The binder covers a surface of the target, a flavoprotein, that is built mostly from loops and mixes exposed aromatic rings with arginines, aspartates and histidines. It is a helical minibinder of 94 residues.

Target sequence: MIRNLAKGVRTFTSNVFLVEGETTALVDTGANFDVIPSIREVTDDLDTIYITHTHPDHIGNTDAVREAFDVETWGYDADNLAVDNRIEDGERIQIGDDVYEAIHTPGHKNDHLCFFSQGSGICFAGDLVFANGGFGRTDLPEGDREALIESIDRLREAVGDDLREIHVGHGSSIVTRPQDDLELAARAARVNR

Starting binder sequence: SVEEDRKEIFLYQLLFLIFHGVDKLSPEKKKLVEEFDAELFDLKDESEGDTASEFRAKVKDLWNSLDPAIKQAIFDAHPNTAAFEKSLEDLLNQ

A model of the two together, with the target as the first chain:
Amino acid sequence: MIRNLAKGVRTFTSNVFLVEGETTALVDTGANFDVIPSIREVTDDLDTIYITHTHPDHIGNTDAVREAFDVETWGYDADNLAVDNRIEDGERIQIGDDVYEAIHTPGHKNDHLCFFSQGSGICFAGDLVFANGGFGRTDLPEGDREALIESIDRLREAVGDDLREIHVGHGSSIVTRPQDDLELAARAARVNR
Amino acid sequence: SVEEDRKEIFLYQLLFLIFHGVDKLSPEKKKLVEEFDAELFDLKDESEGDTASEFRAKVKDLWNSLDPAIKQAIFDAHPNTAAFEKSLEDLLNQ
Repeated sequence: MIRNLAKGVRTFTSNVFLVEGETTALVDTGANFDVIPSIREVTDDLDTIYITHTHPDHIGNTDAVREAFDVETWGYDADNLAVDNRIEDGERIQIGDDVYEAIHTPGHKNDHLCFFSQGSGICFAGDLVFANGGFGRTDLPEGDREALIESIDRLREAVGDDLREIHVGHGSSIVTRPQDDLELAARAARVNR
Repeated sequence: SVEEDRKEIFLYQLLFLIFHGVDKLSPEKKKLVEEFDAELFDLKDESEGDTASEFRAKVKDLWNSLDPAIKQAIFDAHPNTAAFEKSLEDLLNQ
């Protein structure tokens, strides 16, 4: 079961996905709101935190969640204080009941990861892409539009026909024809250079 | 809906740009930036039925009339003011 704990929260925050299963995981921690009660309404047993990238709106609640549940974080940039354990490109991790491959997808930020489960067809895409052809900004530090385009293409190749859902860092999850949104993002990123 | 999704992503993109570097501000200046955040969400709530273009125009009007102290706090978070202003103008004029 995947829940967005930031839904309806009226402040600058990433989406925050609580995924229950054999490994009950949080994907990103959000920022600027108290996420702990929202987690505890669902579970007392949080096993781990996965970080898509270390922008402040994705990691702002990390210290609070670590302390409340005595859990560690996993992400690409282990030199960042919000990341306890490094995930390599291609590494397999468990989120809920499924195994996900971590895919290094820079361009929005250097440490950006997507997580894709071929078994379930579920992707956590962070800020690489958004619904209706949106894609992550590249005009702030570590931004690189050509790298972003390459990363969108790499995700498209990795997910292929198996993709069923994309859970994004902001806005609505993509649960209907997600290949179409991904294709539209790839095209839009090329036009709006 | 597509228009609601577009409004939500536009708001996120604006907030991402505005809040870049805010962690380095004094607590008082952070509160000023948070006041703008609250105004943006109120405007978003009032935008039901608007297209994304109509919402963007309202946000542009809000920015243009914003309290100078709030604007200055936002600029203080961005050492490269010219790059910030260009990014903001590009976003608001789409």

All structures and binding outcomes here are computed predictions, not measurements. Initially, binder helix 1 lies across target F12, F130, R137 and H170, helix 2 meets target R10 and T11, and helix 5 reaches target D139. Each step mutates the baseline, meaning the best design so far.

## Step 1: L15→F, H20→R

L15→F with H20→R is expected to lower affinity for the target sharply. Binder F15 rests against target F12 as the leucine does, but the loop arginine gives up the histidine's contact with target P141. Binder F19 also leaves target F12, perhaps crowded by the new ring. The starting design remains the baseline.

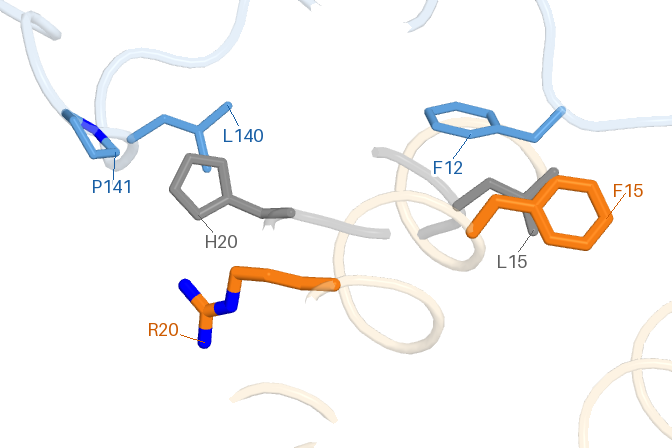
L15→F and H20→R, with old side chains in gray, new ones in orange, and target F12, L140 and P141 in blue. The close-ups each come from a single predicted structure, whose polar contacts are dashed; the text counts only contacts that most of the models share.

## Step 2: E8→Y, Y12→L

The prediction for E8→Y with Y12→L is much poorer binding. In baseline helix 1, E8 touches target G171, while Y12 nestles among target F12, F130 and H170 and hydrogen-bonds to D127. The variant cannot be placed reliably, but leucine lacks both the ring and the hydroxyl behind those interactions.

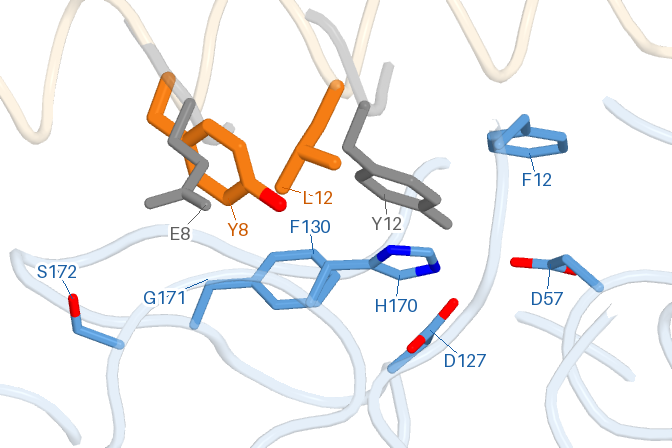
Y12→L and E8→Y, with target F12, D127, F130, H170 and G171.

## Step 3: D5→L, Y12→F, L17→M

Applied to helix 1, D5→L, Y12→F and L17→M are predicted to be strongly detrimental, and the variant's position on the target is uncertain. The mutations remove the groups that hydrogen-bond binder D5 to target N132 and S172, and binder Y12 to target D127. These losses plausibly matter more than replacing L17, which only grazes target L140.

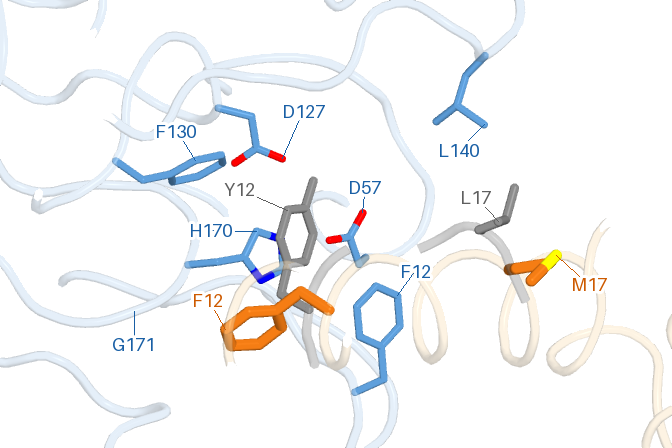
Y12→F and L17→M, with target F12, D127, F130 and L140.

## Step 4: D5→T, E8→N, F16→P

In modelled binding, the D5→T, E8→N, F16→P variant falls far below the baseline, with no dependable bound arrangement. Baseline F16 contacts target F12, H55, H108 and L140. Proline removes that aromatic ring and may distort helix 1, while the accompanying mutations alter the residues facing target N132, G171 and S172.

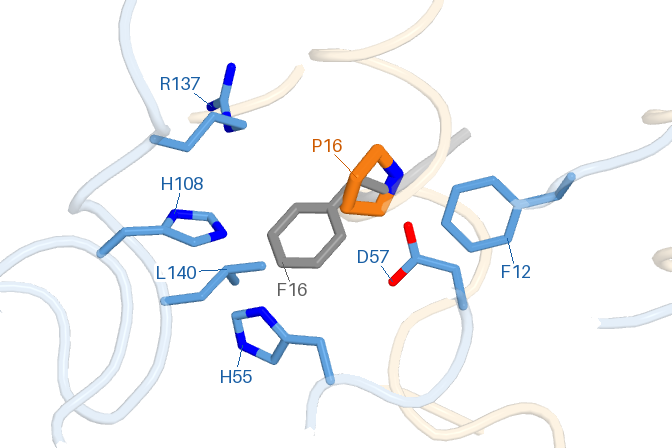
F16→P, laid onto the baseline's pose, with target F12, H55, H108 and L140.

## Step 5: D5→E, A38→Y

With D5→E and A38→Y, computed affinity is far lower than the baseline's. The longer binder E5 still hydrogen-bonds to target S172 but no longer to N132, suggesting that reach matters here. In helix 2, A38 skims target R10, whereas the bulky tyrosine finds no lasting partner.

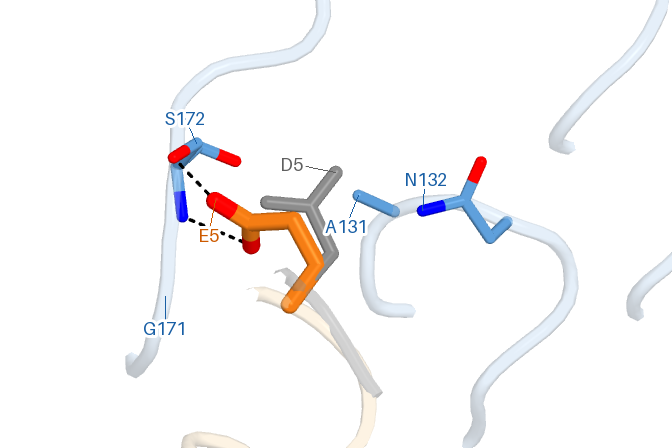
D5→E, with target N132 and S172.

## Step 6: L15→K, L17→G

L15→K with L17→G is expected to lower affinity. Binder K15 still meets target F12 and position 17 stays peripheral, but binder I9 loses target H170 and binder F41 loses target T11. Glycine, a poor helix former, may loosen helix 1.

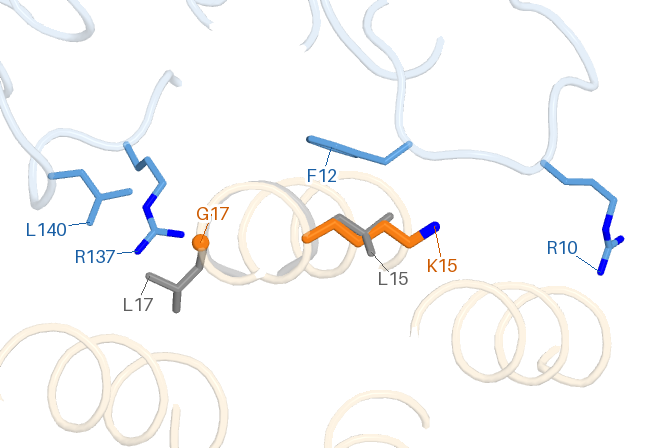
L15→K and L17→G, with target F12, R137 and L140.

## Step 7: L15→E, F19→S, F41→S

For L15→E, F19→S and F41→S, the computed result is much poorer binding. Baseline L15 and F19 lie against target F12, and F41 covers target R10 and T11. Polar replacements probably strip away this hydrophobic cover, although the variant's own contacts cannot be assigned with confidence.

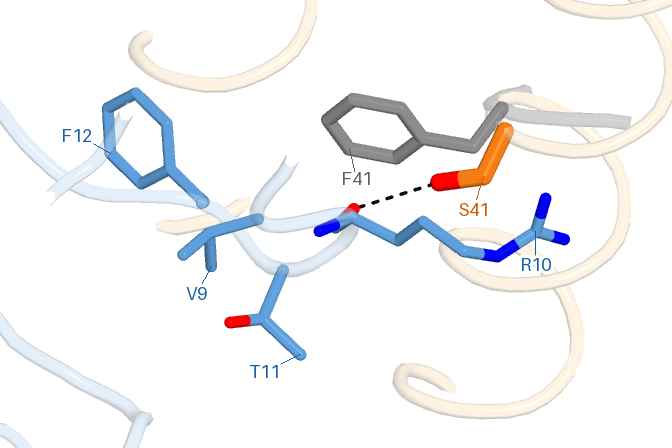
F41→S, with target R10, T11 and F12.

## Step 8: F16→K, A38→E

Applied together, F16→K and A38→E are predicted to benefit binding. Binder K16 keeps the phenylalanine's contacts with target F12, H55 and L140, though not H108. It adds a hydrogen bond to H55 and salt bridges to target D57 and D127, suggesting that this pocket rewards a charged tip. Binder E38, like the alanine, only brushes target R10, and binder Q13 gains a hydrogen bond to the target F135 backbone. Both mutations enter the baseline.

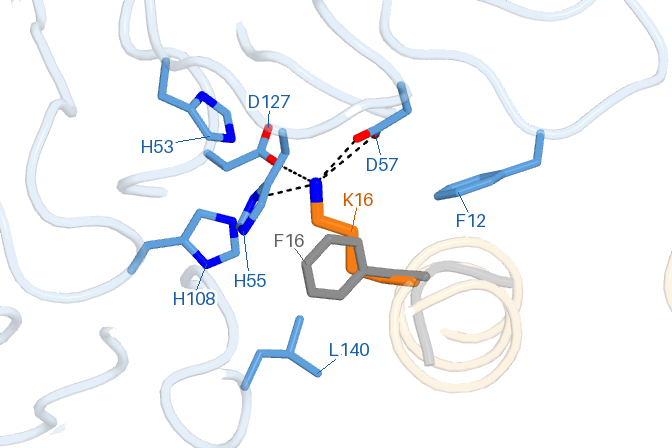
F16→K, with target F12, H55, D57 and D127.

## Step 9: Q13→M, F19→L, D42→S

The Q13→M, F19→L, D42→S variant greatly underperforms the baseline in predicted binding. Binder M13 stays against target R137 but lacks glutamine's hydrogen bond to the target F135 backbone, and S42 forfeits the salt bridge to target R10. Binder L19 still touches target F12, so the polar losses are plausible causes, though neither is isolated.

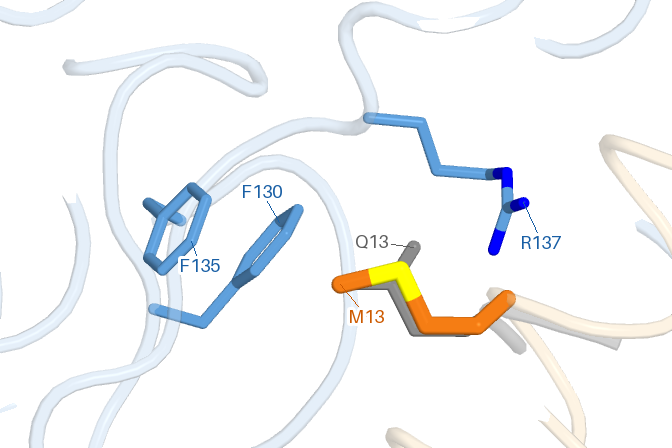
Q13→M, with target F130, F135 and R137.

## Step 10: D5→H, L91→Y

With D5→H and L91→Y, modelled affinity is much lower than the baseline's. Binder H5 trades aspartate's hydrogen bonds to target N132 and S172 for bonding to the target A131 backbone, apparently a poor exchange. Position 91, in helix 5, makes only glancing contact with target R137 either way.

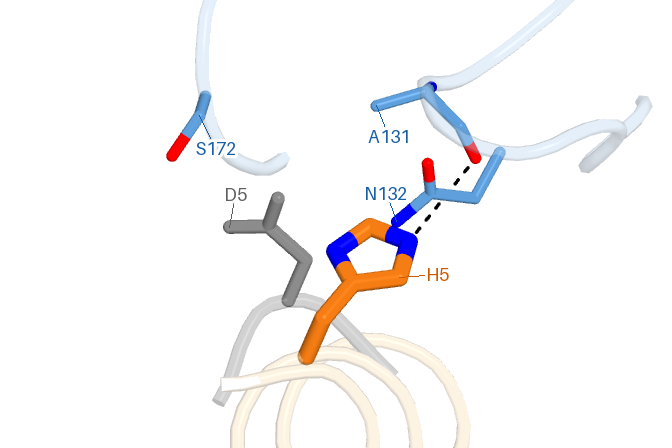
D5→H, with target A131, N132 and S172.

## Step 11: L17→Y, F19→I

L17→Y with F19→I is expected to reduce affinity substantially. Binder L17 rests on target R137 in this baseline, and tyrosine extends that contact to D139 and L140, while I19 keeps target F12. However, the hydrogen bonds from binder D37 to target T11 and from binder S87 to target D139 disappear, possibly because the new side chains shift the binder's seating.

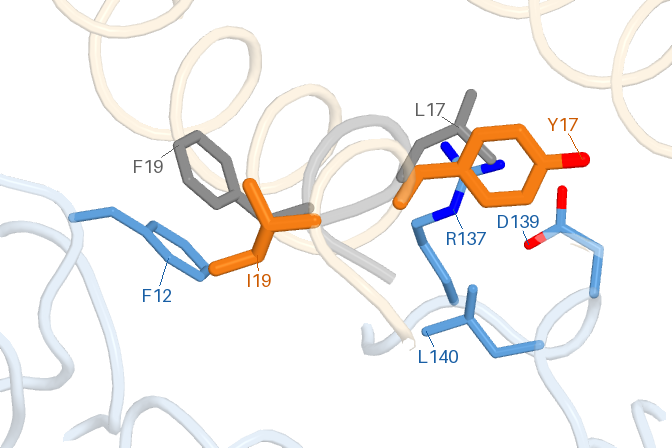
L17→Y and F19→I, with target F12, R137, D139 and L140.

## Step 12: Q13→H, K16→E, D37→E

The prediction for Q13→H, K16→E and D37→E is improved binding. Binder E16 exchanges lysine's salt bridges to target D57 and D127 for pairing with target R137, and keeps contact with F12 and L140 despite lying near the like-charged D127. Binder H13 loses the bond to target F135, but its backbone hydrogen-bonds to R137.

In helix 2, the longer E37 retains the hydrogen bond to target T11 and also bonds to the target F12 backbone, while E38 now forms a salt bridge with target R10. The gain cannot be assigned to any single mutation, and all three enter the baseline.

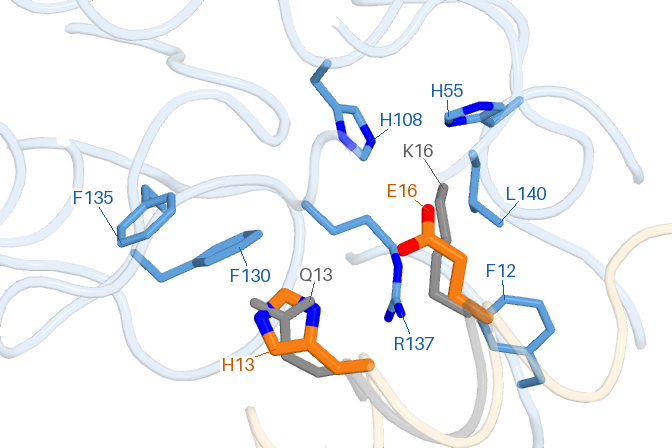
K16→E and Q13→H, with target F12, F135, R137 and L140.

## Step 13: L15→M, L17→Y, F41→L

Applied to this baseline, L15→M, L17→Y and F41→L are predicted to be detrimental. Binder M15 keeps target F12 and Y17 settles against target D139 and L140, but the smaller L41 loses target T11. Binder H13 and E16 also lose their polar links to target R137, which may outweigh a new hydrogen bond from E16 to target H108.

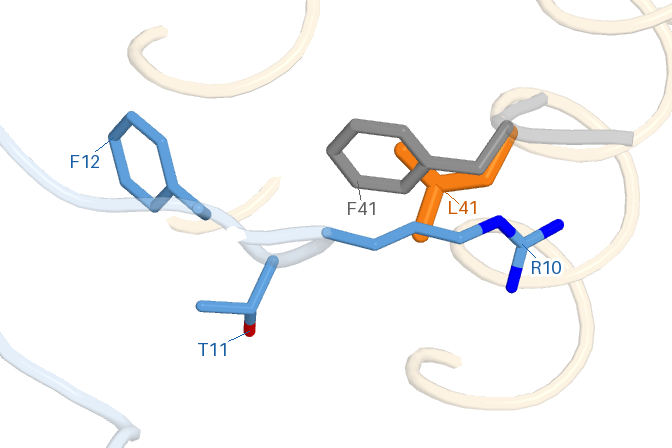
F41→L, with target R10, T11 and F12.

## Step 14: E16→D, F41→R, S87→K

The E16→D, F41→R, S87→K variant trails the baseline in computed binding. The shorter binder D16 loses the salt bridge to target R137 and contact with L140, and sits near the like-charged target D57. Binder R41 hydrogen-bonds to the target backbone at R10 and T11, and K87 does so at D139, seemingly without compensating.

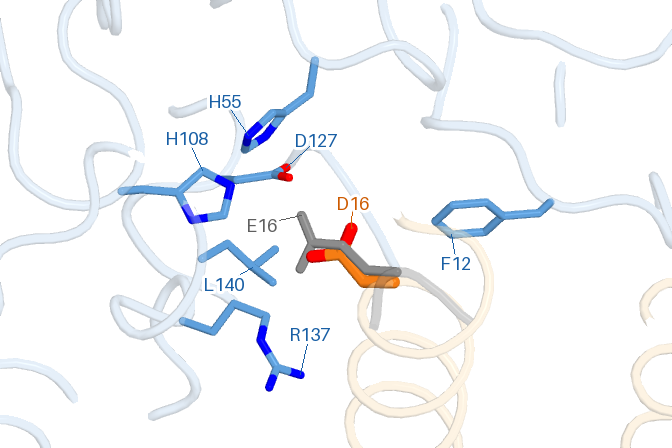
E16→D, with target F12, D127, R137 and L140.

## Step 15: L17→E, F19→N

With L17→E and F19→N, predicted affinity is lower than the baseline's. Binder E17 turns a marginal contact into a salt bridge with target R137 but approaches the acidic target D139. Binder N19 still touches target F12, presumably with less hydrophobic surface. Binder E8 also loses target G171, and H13 loses its bond to target R137.

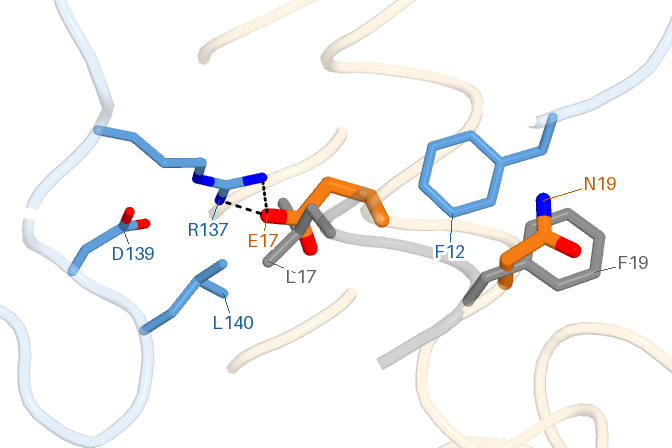
L17→E and F19→N, with target F12, R137 and D139.

## Step 16: L17→W, E37→V

L17→W with E37→V is expected to weaken affinity. Binder W17 finds no stable contact, and the valine side chain cannot reproduce glutamate's hydrogen bonds to target T11 and the F12 backbone. Binder E8 and H13 again lose their links to target G171 and R137, respectively, which may add to the cost.

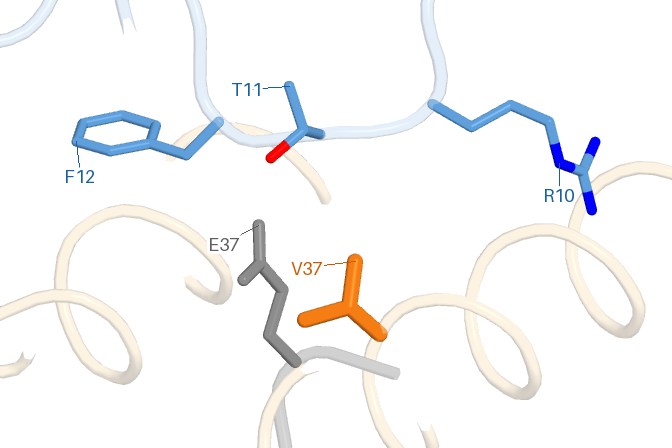
E37→V, with target R10, T11 and F12.

## Step 17: H13→E, L17→E, F41→E

For H13→E, L17→E and F41→E, the modelled result is poorer binding. Binder E13 preserves the backbone hydrogen bond to target R137, and E17 again pairs with that arginine while nearing target D139. Binder E41 loses target T11, and binder H20 loses target P141. Reduced packing and charge repulsion may both contribute.

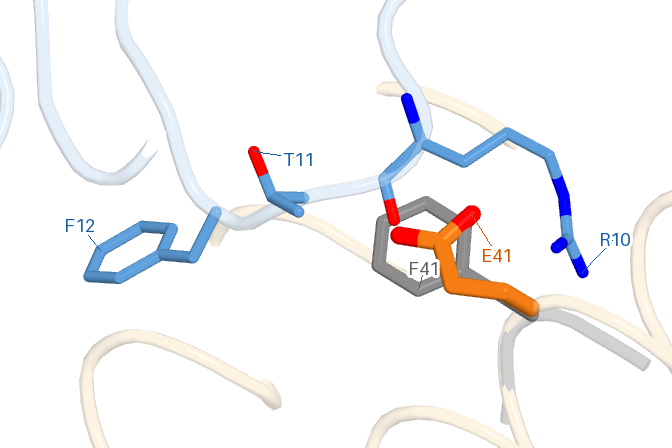
F41→E, with target R10, T11 and F12.

## The resulting design

The best design is that of step 12, predicted to bind far better than the start. It carries Q13→H, F16→E (by way of lysine), D37→E and A38→E.

Final binder sequence: SVEEDRKEIFLYHLLELIFHGVDKLSPEKKKLVEEFEEELFDLKDESEGDTASEFRAKVKDLWNSLDPAIKQAIFDAHPNTAAFEKSLEDLLNQ

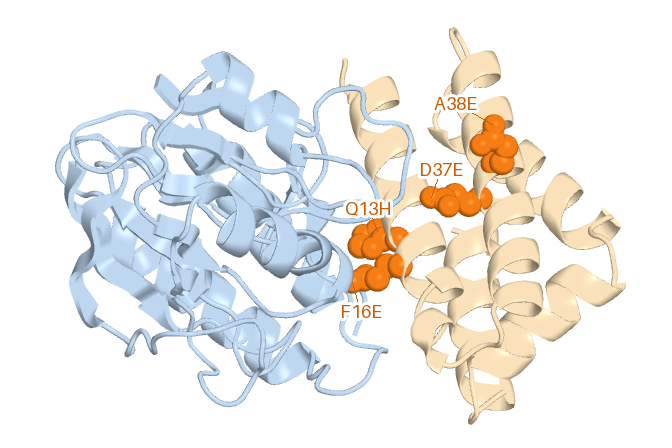
The final complex, with the target in pale blue, the binder in pale orange and side chains that differ from the start as orange spheres.

In binder helix 1, the predictions favor aspartate at 5 to span target N132 and S172, and tyrosine at 12 to meet the target's aromatic rings and D127. They also favor keeping the hydrophobic L15 and F19 against target F12. Position 16 appears to suit a long charged side chain, with lysine reaching target D57 and D127, or glutamate reaching target R137. In helix 2, the preferred arrangement has glutamate at 37 bonded to target T11 and F12, phenylalanine at 41, and acidic residues at 38, 42 and 45 around target R10.

The predictions disfavor proline or glycine in helix 1, replacement of binder D5, Y12, L15, F19 or F41, and bulky or acidic residues at 17, where added contacts accompany losses elsewhere. Because every step combines mutations, these preferences for individual positions remain inferences.